# A minibinder for a helix-turn-helix regulator

An arginine projects from a helix of the target, a bacterial helix-turn-helix transcriptional regulator, offering both a positive charge and a long stalk for nonpolar contact. The starting 73-residue minibinder meets this surface with its third and fourth helices. All structures and binding outcomes here are computed estimates, and none has been measured.

Target sequence: MRWRQIDTMNCSVARTLSVVGDRWTLLIIRDVLLGIRRFDAIQQDLQLTPHRLSDRLRKLVRDGVLRRVVYEKHPRRFEYRLTEKGFDLYPLIATMTEWGDRWMAGRAGVPVELVHQPCGHTIKPKLICPSCELKIDAREMSARPGPALRGRSMPGHETASRRGKVARTTEKTA

Starting binder: QRFSREELREILAQAEAAYARKGEKGFVRFLAARLNLPEQDAEDLFWLWEILRNYGYSSYVEDVVDAIEDRTQ

Predicted structure:
């Protein structure tokens, strides 16, 4: 997909991809969530070249997803901790894991089970409607322009707002 | 200007001497000026150099030279 600049598109998915759209970035965030927080440990787990890992970590710090913390002073050594913005990516990773488990797991079963600490249960994350608590199904959703697009057309959405239906005439892809 | 790998090792050693005298700013300004790099690229190279040297990567010189080549050549 060609976009003029991913981070300037008026689309929240595209803006998110400017942060996590590299194939290694979500794996780095997953490692930090699992407590693999030091440069050499992440490098060994993911087997990136040191240069490529360093660039991604620095970008994640600049993007406010990670913060770098000195844990040793002589010499200075660093670990990476999630910010609030970084922790808010957990649902994305958890949902990605469930999809991969469902469609791509091998004969040995799922690689990792997600345990909800407050109740102790092994879970599979779901998206639910906060108003009625039904599971969200893509076939039962519609979209309409939000405040950021007031007075502007989205591909295929210019007539959807009156009845909650999406007028699906065309969808432009970049 | 293209540099040989040996020249880049010597340039990195000079950046390290600048670090010893003036810290991060010395390293970054020397490398940016010597290699005609944007300051942000020299900062990224300092970040890499500091991490690899401090973690004791035996290949840190070659890893940093690789990163310089990616930005200049």

That arginine is the target's Arg58. Mutations always refer to the binder, and each mutant is built on the running best and compared with it.

## The two contact helices

D63H/A67V/R71E alters helix 4, where Asp63 rests on target Pro50, Ala67 meets target His51, and Arg71 pairs with target Asp55. Predicted binding moves sharply downward. No reliable complex emerges; one plausible cause is that Glu71 turns an attraction into a repulsion.

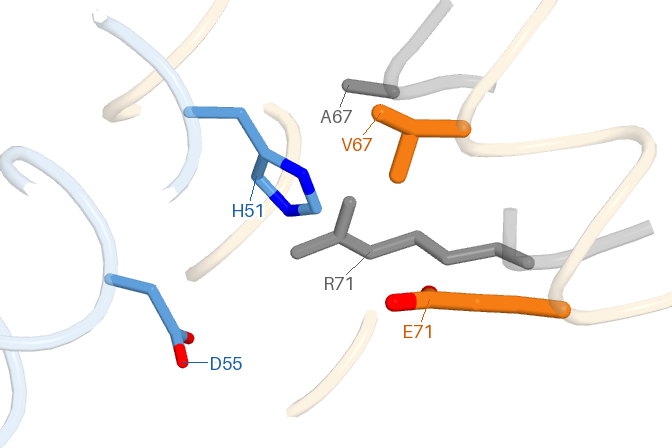
A67V and R71E near target His51 and Asp55, with old side chains gray, new ones orange and target residues blue. Only one of the repeated predictions is pictured each time, with dashes for its possible hydrogen bonds; some don't hold up in repeat predictions, and the text doesn't count them.

A20K/W47F/Y55D changes Ala20, which lacks a steady contact; Trp47, which lies against target Arg58, Val61 and Arg68; and Tyr55, which touches target Phe39, Asp40 and Arg77 and hydrogen-bonds to the Phe78 backbone. The predicted effect is strongly favorable, and this becomes the running best. Phe47 keeps both arginines and trades Val61 for target Tyr80, while Lys20 stays off the interface. The contacts do not explain the gain: binder Asp55 sits near the like-charged target Asp40, and binder Glu43 loses its salt bridge to Arg58.

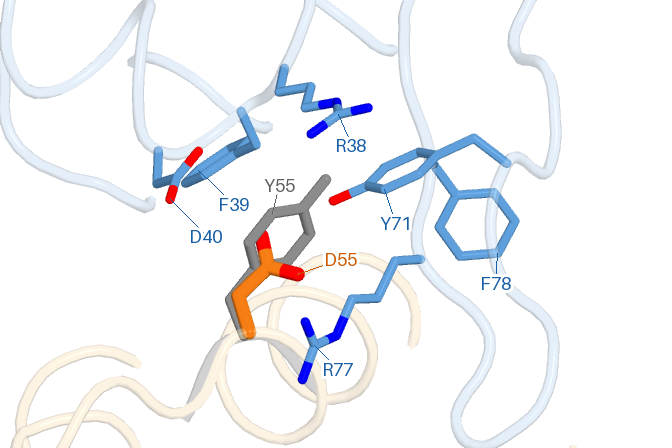
Y55D beside target Phe39, Asp40, Arg77 and Phe78.

L48S/I51F replaces Leu48, nestled against target Pro50, His51 and Ser54, and Ile51, which touches target Phe39. The pair is predicted to reduce binding greatly, and the model cannot place the binder with confidence. Serine may leave a nonpolar gap, or phenylalanine may crowd its neighbors.

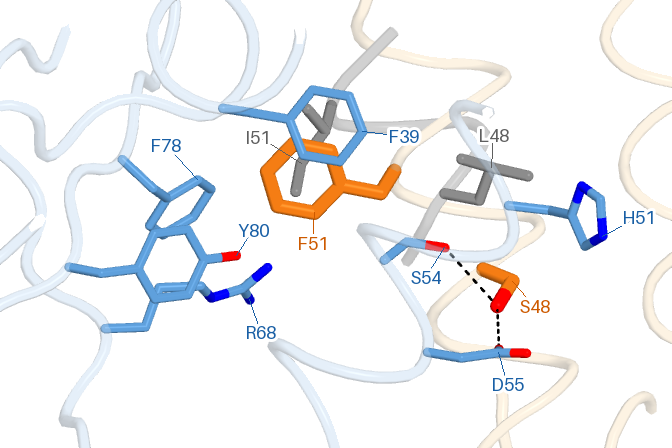
L48S and I51F among target Phe39, His51, Ser54 and Phe78.

## Charges along the interface

E43D/D55S shortens Glu43, which only grazes target Arg58, and removes the binder's acid near target Asp40. The computed verdict is much reduced binding. Yet Asp43 forms a salt bridge with Arg58, and Ser55 has no steady contact. The charges look better matched, so they do not account for the loss.

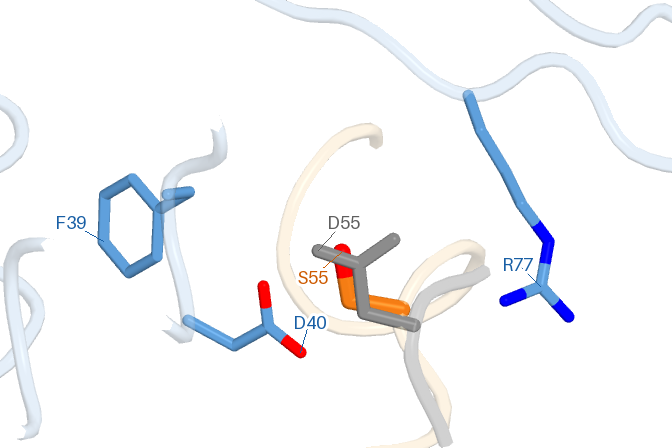
D55S near target Phe39, Asp40 and Arg77.

E43R/R71E reverses the charges of Glu43, beside target Arg58, and Arg71, the partner of target Asp55. The binder's modelled hold is weaker. Arg43 finds no lasting partner and Glu71 merely brushes target His51. Binder Asp44 also loses its bridge to target Arg62, and Phe47 its contact with Arg58, although binder Tyr57 gains a hydrogen bond to target Gln43. The lost ion pairs probably matter more.

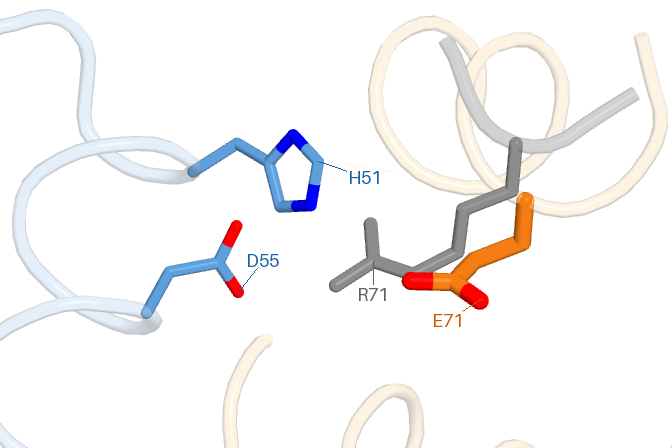
R71E near target His51 and Asp55.

D44N/D55N/A67I neutralizes Asp44, which bridges target Arg58 and Arg62 while lying near target Asp55, and the binder's own Asp55, near target Asp40. It also enlarges Ala67, against target His51. Predicted binding falls steeply, with no dependable pose. Asparagine resembles aspartate in shape but cannot form salt bridges, a likely cost at position 44.

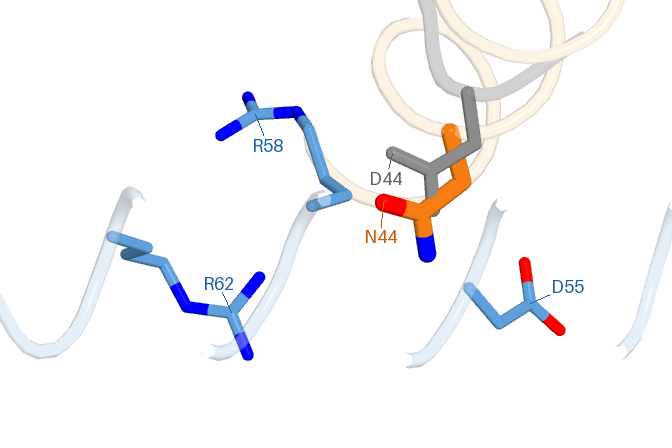
D44N near target Asp55, Arg58 and Arg62.

## Around the target's arginines

F47Y/D55R adds a hydroxyl to Phe47, set among target Arg58, Arg68 and Tyr80, and reverses the charge facing target Asp40. The computed effect is strongly unfavorable, and the binder's placement becomes uncertain. The hydroxyl may lack room or a partner, or binder Arg55 may be repelled by nearby target Arg77.

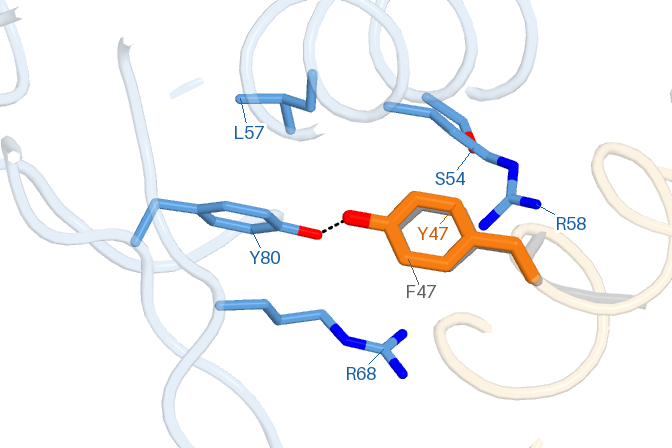
F47Y among target Leu57, Arg58, Arg68 and Tyr80.

Q40Y/D44W puts aromatic rings in place of Gln40, which lightly touches target Arg58 and Arg62, and Asp44, which pairs with both. The prediction calls for far weaker binding. Tyr40 lies against both arginines and hydrogen-bonds to their backbone, while Trp44 reaches target Leu57, Arg58, Val61 and Tyr80. Added surface apparently cannot replace the salt bridges of Asp44.

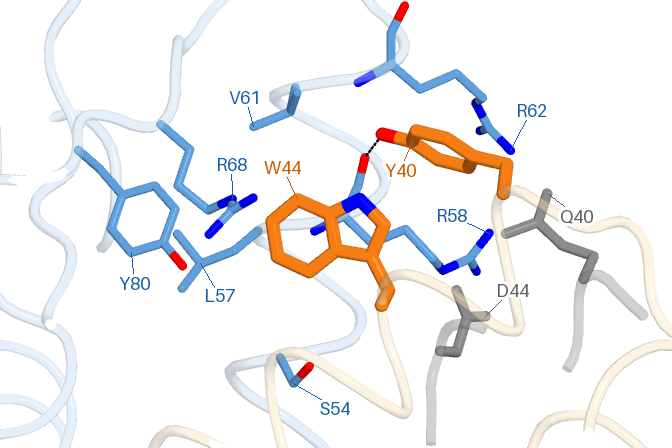
Q40Y and D44W against target Leu57, Arg58, Arg62 and Tyr80.

E43R/F47Y/E50A changes Glu43, at the edge of target Arg58; Phe47, against target Arg58, Arg68 and Tyr80; and Glu50, which pairs with target Arg76 and rests on Phe78. The modelled verdict is greatly reduced binding, without a trustworthy complex. Losing acids and adding an arginine probably suits this basic surface poorly, though Tyr47 may contribute.

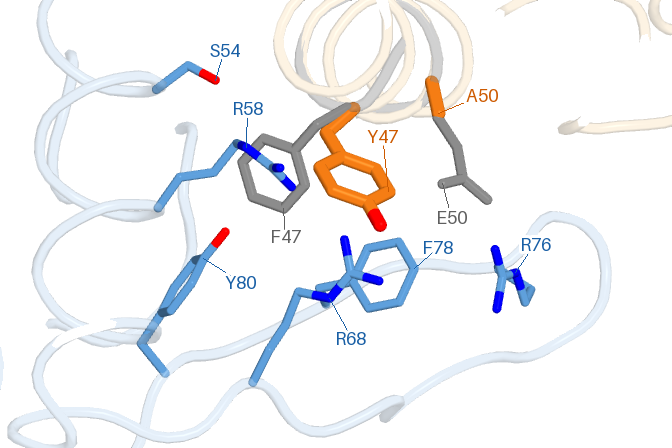
F47Y and E50A, laid onto the earlier design's pose, near target Arg58, Arg68, Arg76 and Phe78.

D44P/L48V/R71K replaces Asp44, the partner of target Arg58 and Arg62; Leu48, against target Pro50, His51 and Ser54; and Arg71, paired with target Asp55. The predicted hold is much weaker, and no clear pose results. Proline removes a charge and tends to disrupt helices, while valine has less reach than leucine. Lysine, which stays positive, is the least likely culprit.

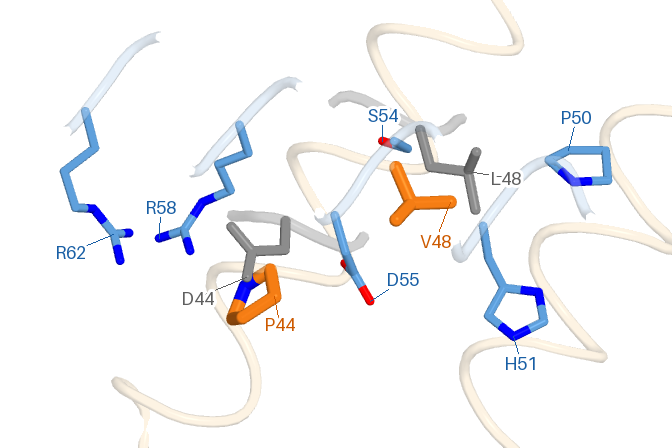
D44P and L48V near target Pro50, His51, Arg58 and Arg62.

E43W/D44V makes nonpolar both Glu43, which skims target Arg58, and Asp44, which bridges Arg58 and Arg62. Computed binding drops sharply, and the binder finds no well-defined position. The arginines presumably need a countercharge that neither new residue supplies.

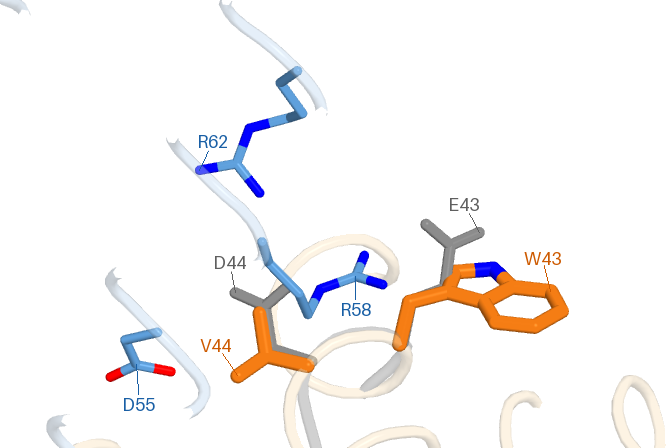
E43W and D44V, laid onto the earlier design's pose, near target Asp55, Arg58 and Arg62.

## The flanks of the site

D55Y/D63L restores the original tyrosine near target Asp40 and replaces Asp63, which rests on target Pro50. The predicted effect is strongly unfavorable. Tyr55 regains its old contacts and adds a hydrogen bond to target Tyr71, and binder Glu43 again bridges Arg58. However, Leu63 scarcely reaches Pro50, while binder Leu52 and Tyr57 lose touch with target Phe39 and Asp40, respectively. The large ring may displace its neighbors, but the two mutations cannot be separated.

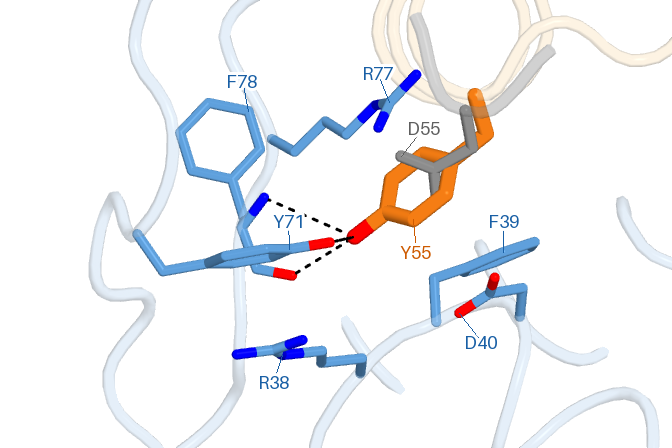
D55Y beside target Phe39, Asp40, Tyr71, Arg77 and Phe78.

A67G/R71K trims Ala67, against target His51, and exchanges Arg71, paired with target Asp55, for another base. The pair is predicted to enhance binding and joins the running best. Lys71 keeps the salt bridge, Gly67 only brushes His51, and binder Glu43 recovers its bridge to Arg58. Binder Asp70 loses its hydrogen bond to His51 and now lies near target Asp55. Less bulk may let the helix settle differently, consistent with the poor showing of mutants carrying Val67 or Ile67.

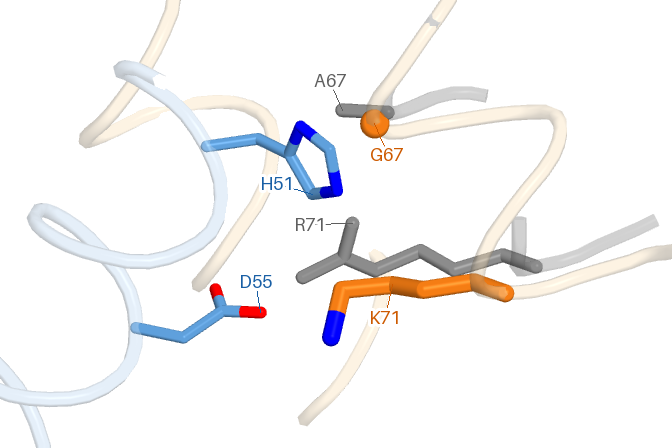
A67G and R71K near target His51 and Asp55.

## The center of helix 3 and its surroundings

F47L/L48M/D63I changes Phe47, now against target Arg58 and Arg68; Leu48, against target Pro50, His51 and Ser54; and Asp63, on Pro50. The computed verdict is much reduced binding, with no convincing placement. Leucine lacks the flat face that an aromatic ring offers to arginines, although either other mutation could be responsible.

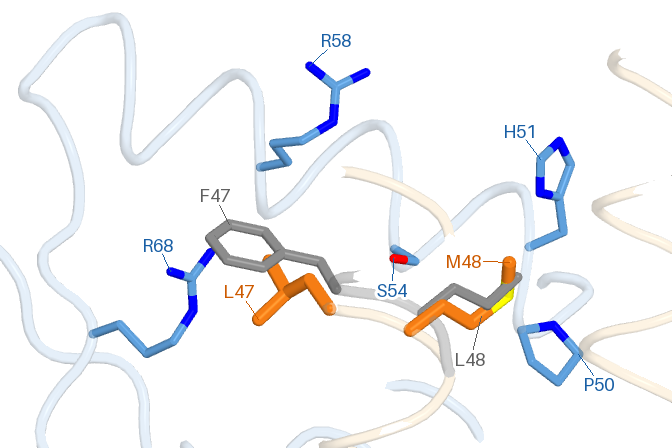
F47L and L48M near target Pro50, His51, Arg58 and Arg68.

F47W/T72L enlarges the ring between target Arg58 and Arg68 and replaces Thr72, which has no steady contact. The predicted hold is stronger, and both mutations are kept. Trp47 additionally reaches target Leu57, Val61 and Tyr80, although binder Gln40 and Asp44 lose their links to target Arg62. Leu72 stays off the target. Broader packing could help in this setting, as could leucine's greater preference for a helix.

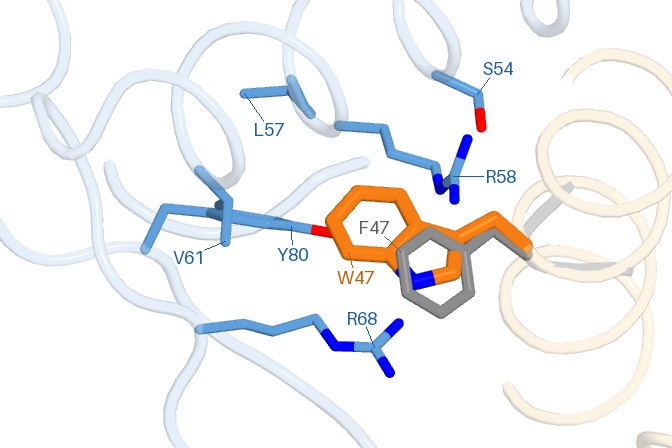
F47W among target Leu57, Arg58, Val61, Arg68 and Tyr80.

Q40E/W47F/D70Y changes Gln40, at the fringe of target Arg58 and Arg62; Trp47, spread across target Leu57, Arg58, Val61, Arg68 and Tyr80; and Asp70, which touches target His51 near the like-charged Asp55. Predicted binding moves upward, giving a new running best. Glu40 bridges Arg62 and makes a backbone hydrogen bond to Arg58. Phe47 gives up Val61 but meets target Ser54, and Tyr70 lies against His51 without the repulsion. Better charge matching is a plausible cause, since both rings at position 47 have appeared in improved mutants.

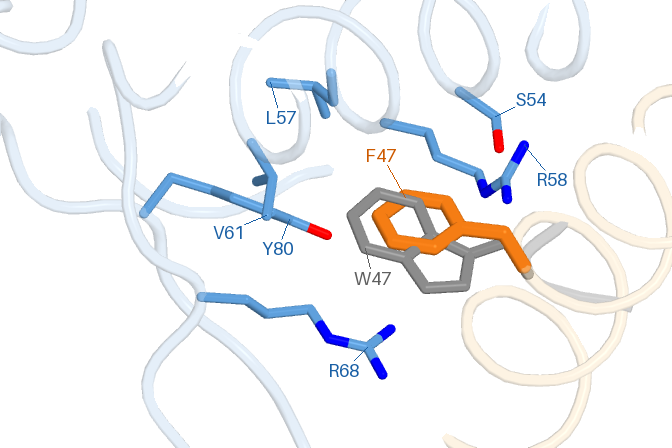
W47F among target Ser54, Leu57, Arg58, Arg68 and Tyr80.

## What the target wants

This last mutant is the overall best, with a confidently modelled interface and much stronger predicted binding than the start. It carries A20K/Q40E/W47F/Y55D/A67G/D70Y/R71K/T72L.

Final binder: QRFSREELREILAQAEAAYKRKGEKGFVRFLAARLNLPEEDAEDLFFLWEILRNDGYSSYVEDVVDGIEYKLQ

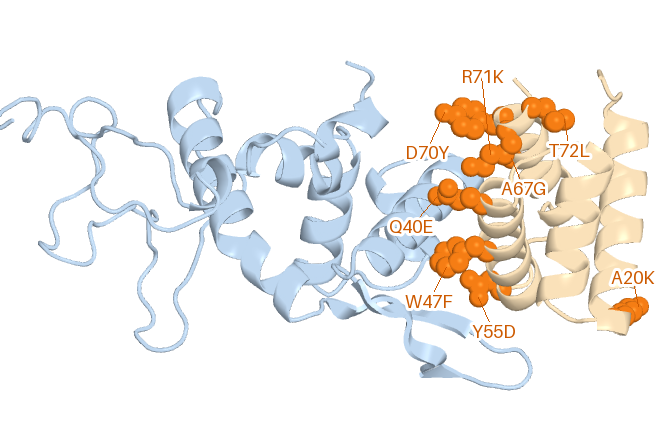
The final complex, with the target pale blue, the binder pale orange and side chains that differ from the start as orange spheres.

Because the mutations came in groups, preferences at single positions are inferences. The predictions favor acids facing the target's arginines: binder Glu40, Glu43 and Asp44 for Arg58 and Arg62, and Glu50 for Arg68 and Arg76. Between them, position 47 suits phenylalanine or tryptophan. Binder Leu48, Ile51 and Leu52 provide nonpolar cover for the patch around target Phe39, Pro50 and His51, supported by binder Tyr57, while Asn54 hydrogen-bonds to the target's Arg76 backbone.

On helix 4, the predictions favor Asp63 against target Pro50, a very small residue at 67, tyrosine at 70 against target His51, and a base at 71 for target Asp55. They also favor aspartate at binder position 55, for reasons the contacts leave unclear.

They disfavor mutants that replace Asp44, Leu48 or Asp63, reverse the charge at 43 or 71, put tyrosine or leucine at 47, or add a branched side chain at 67. On this target, extra contact surface alone is no assurance of stronger predicted binding.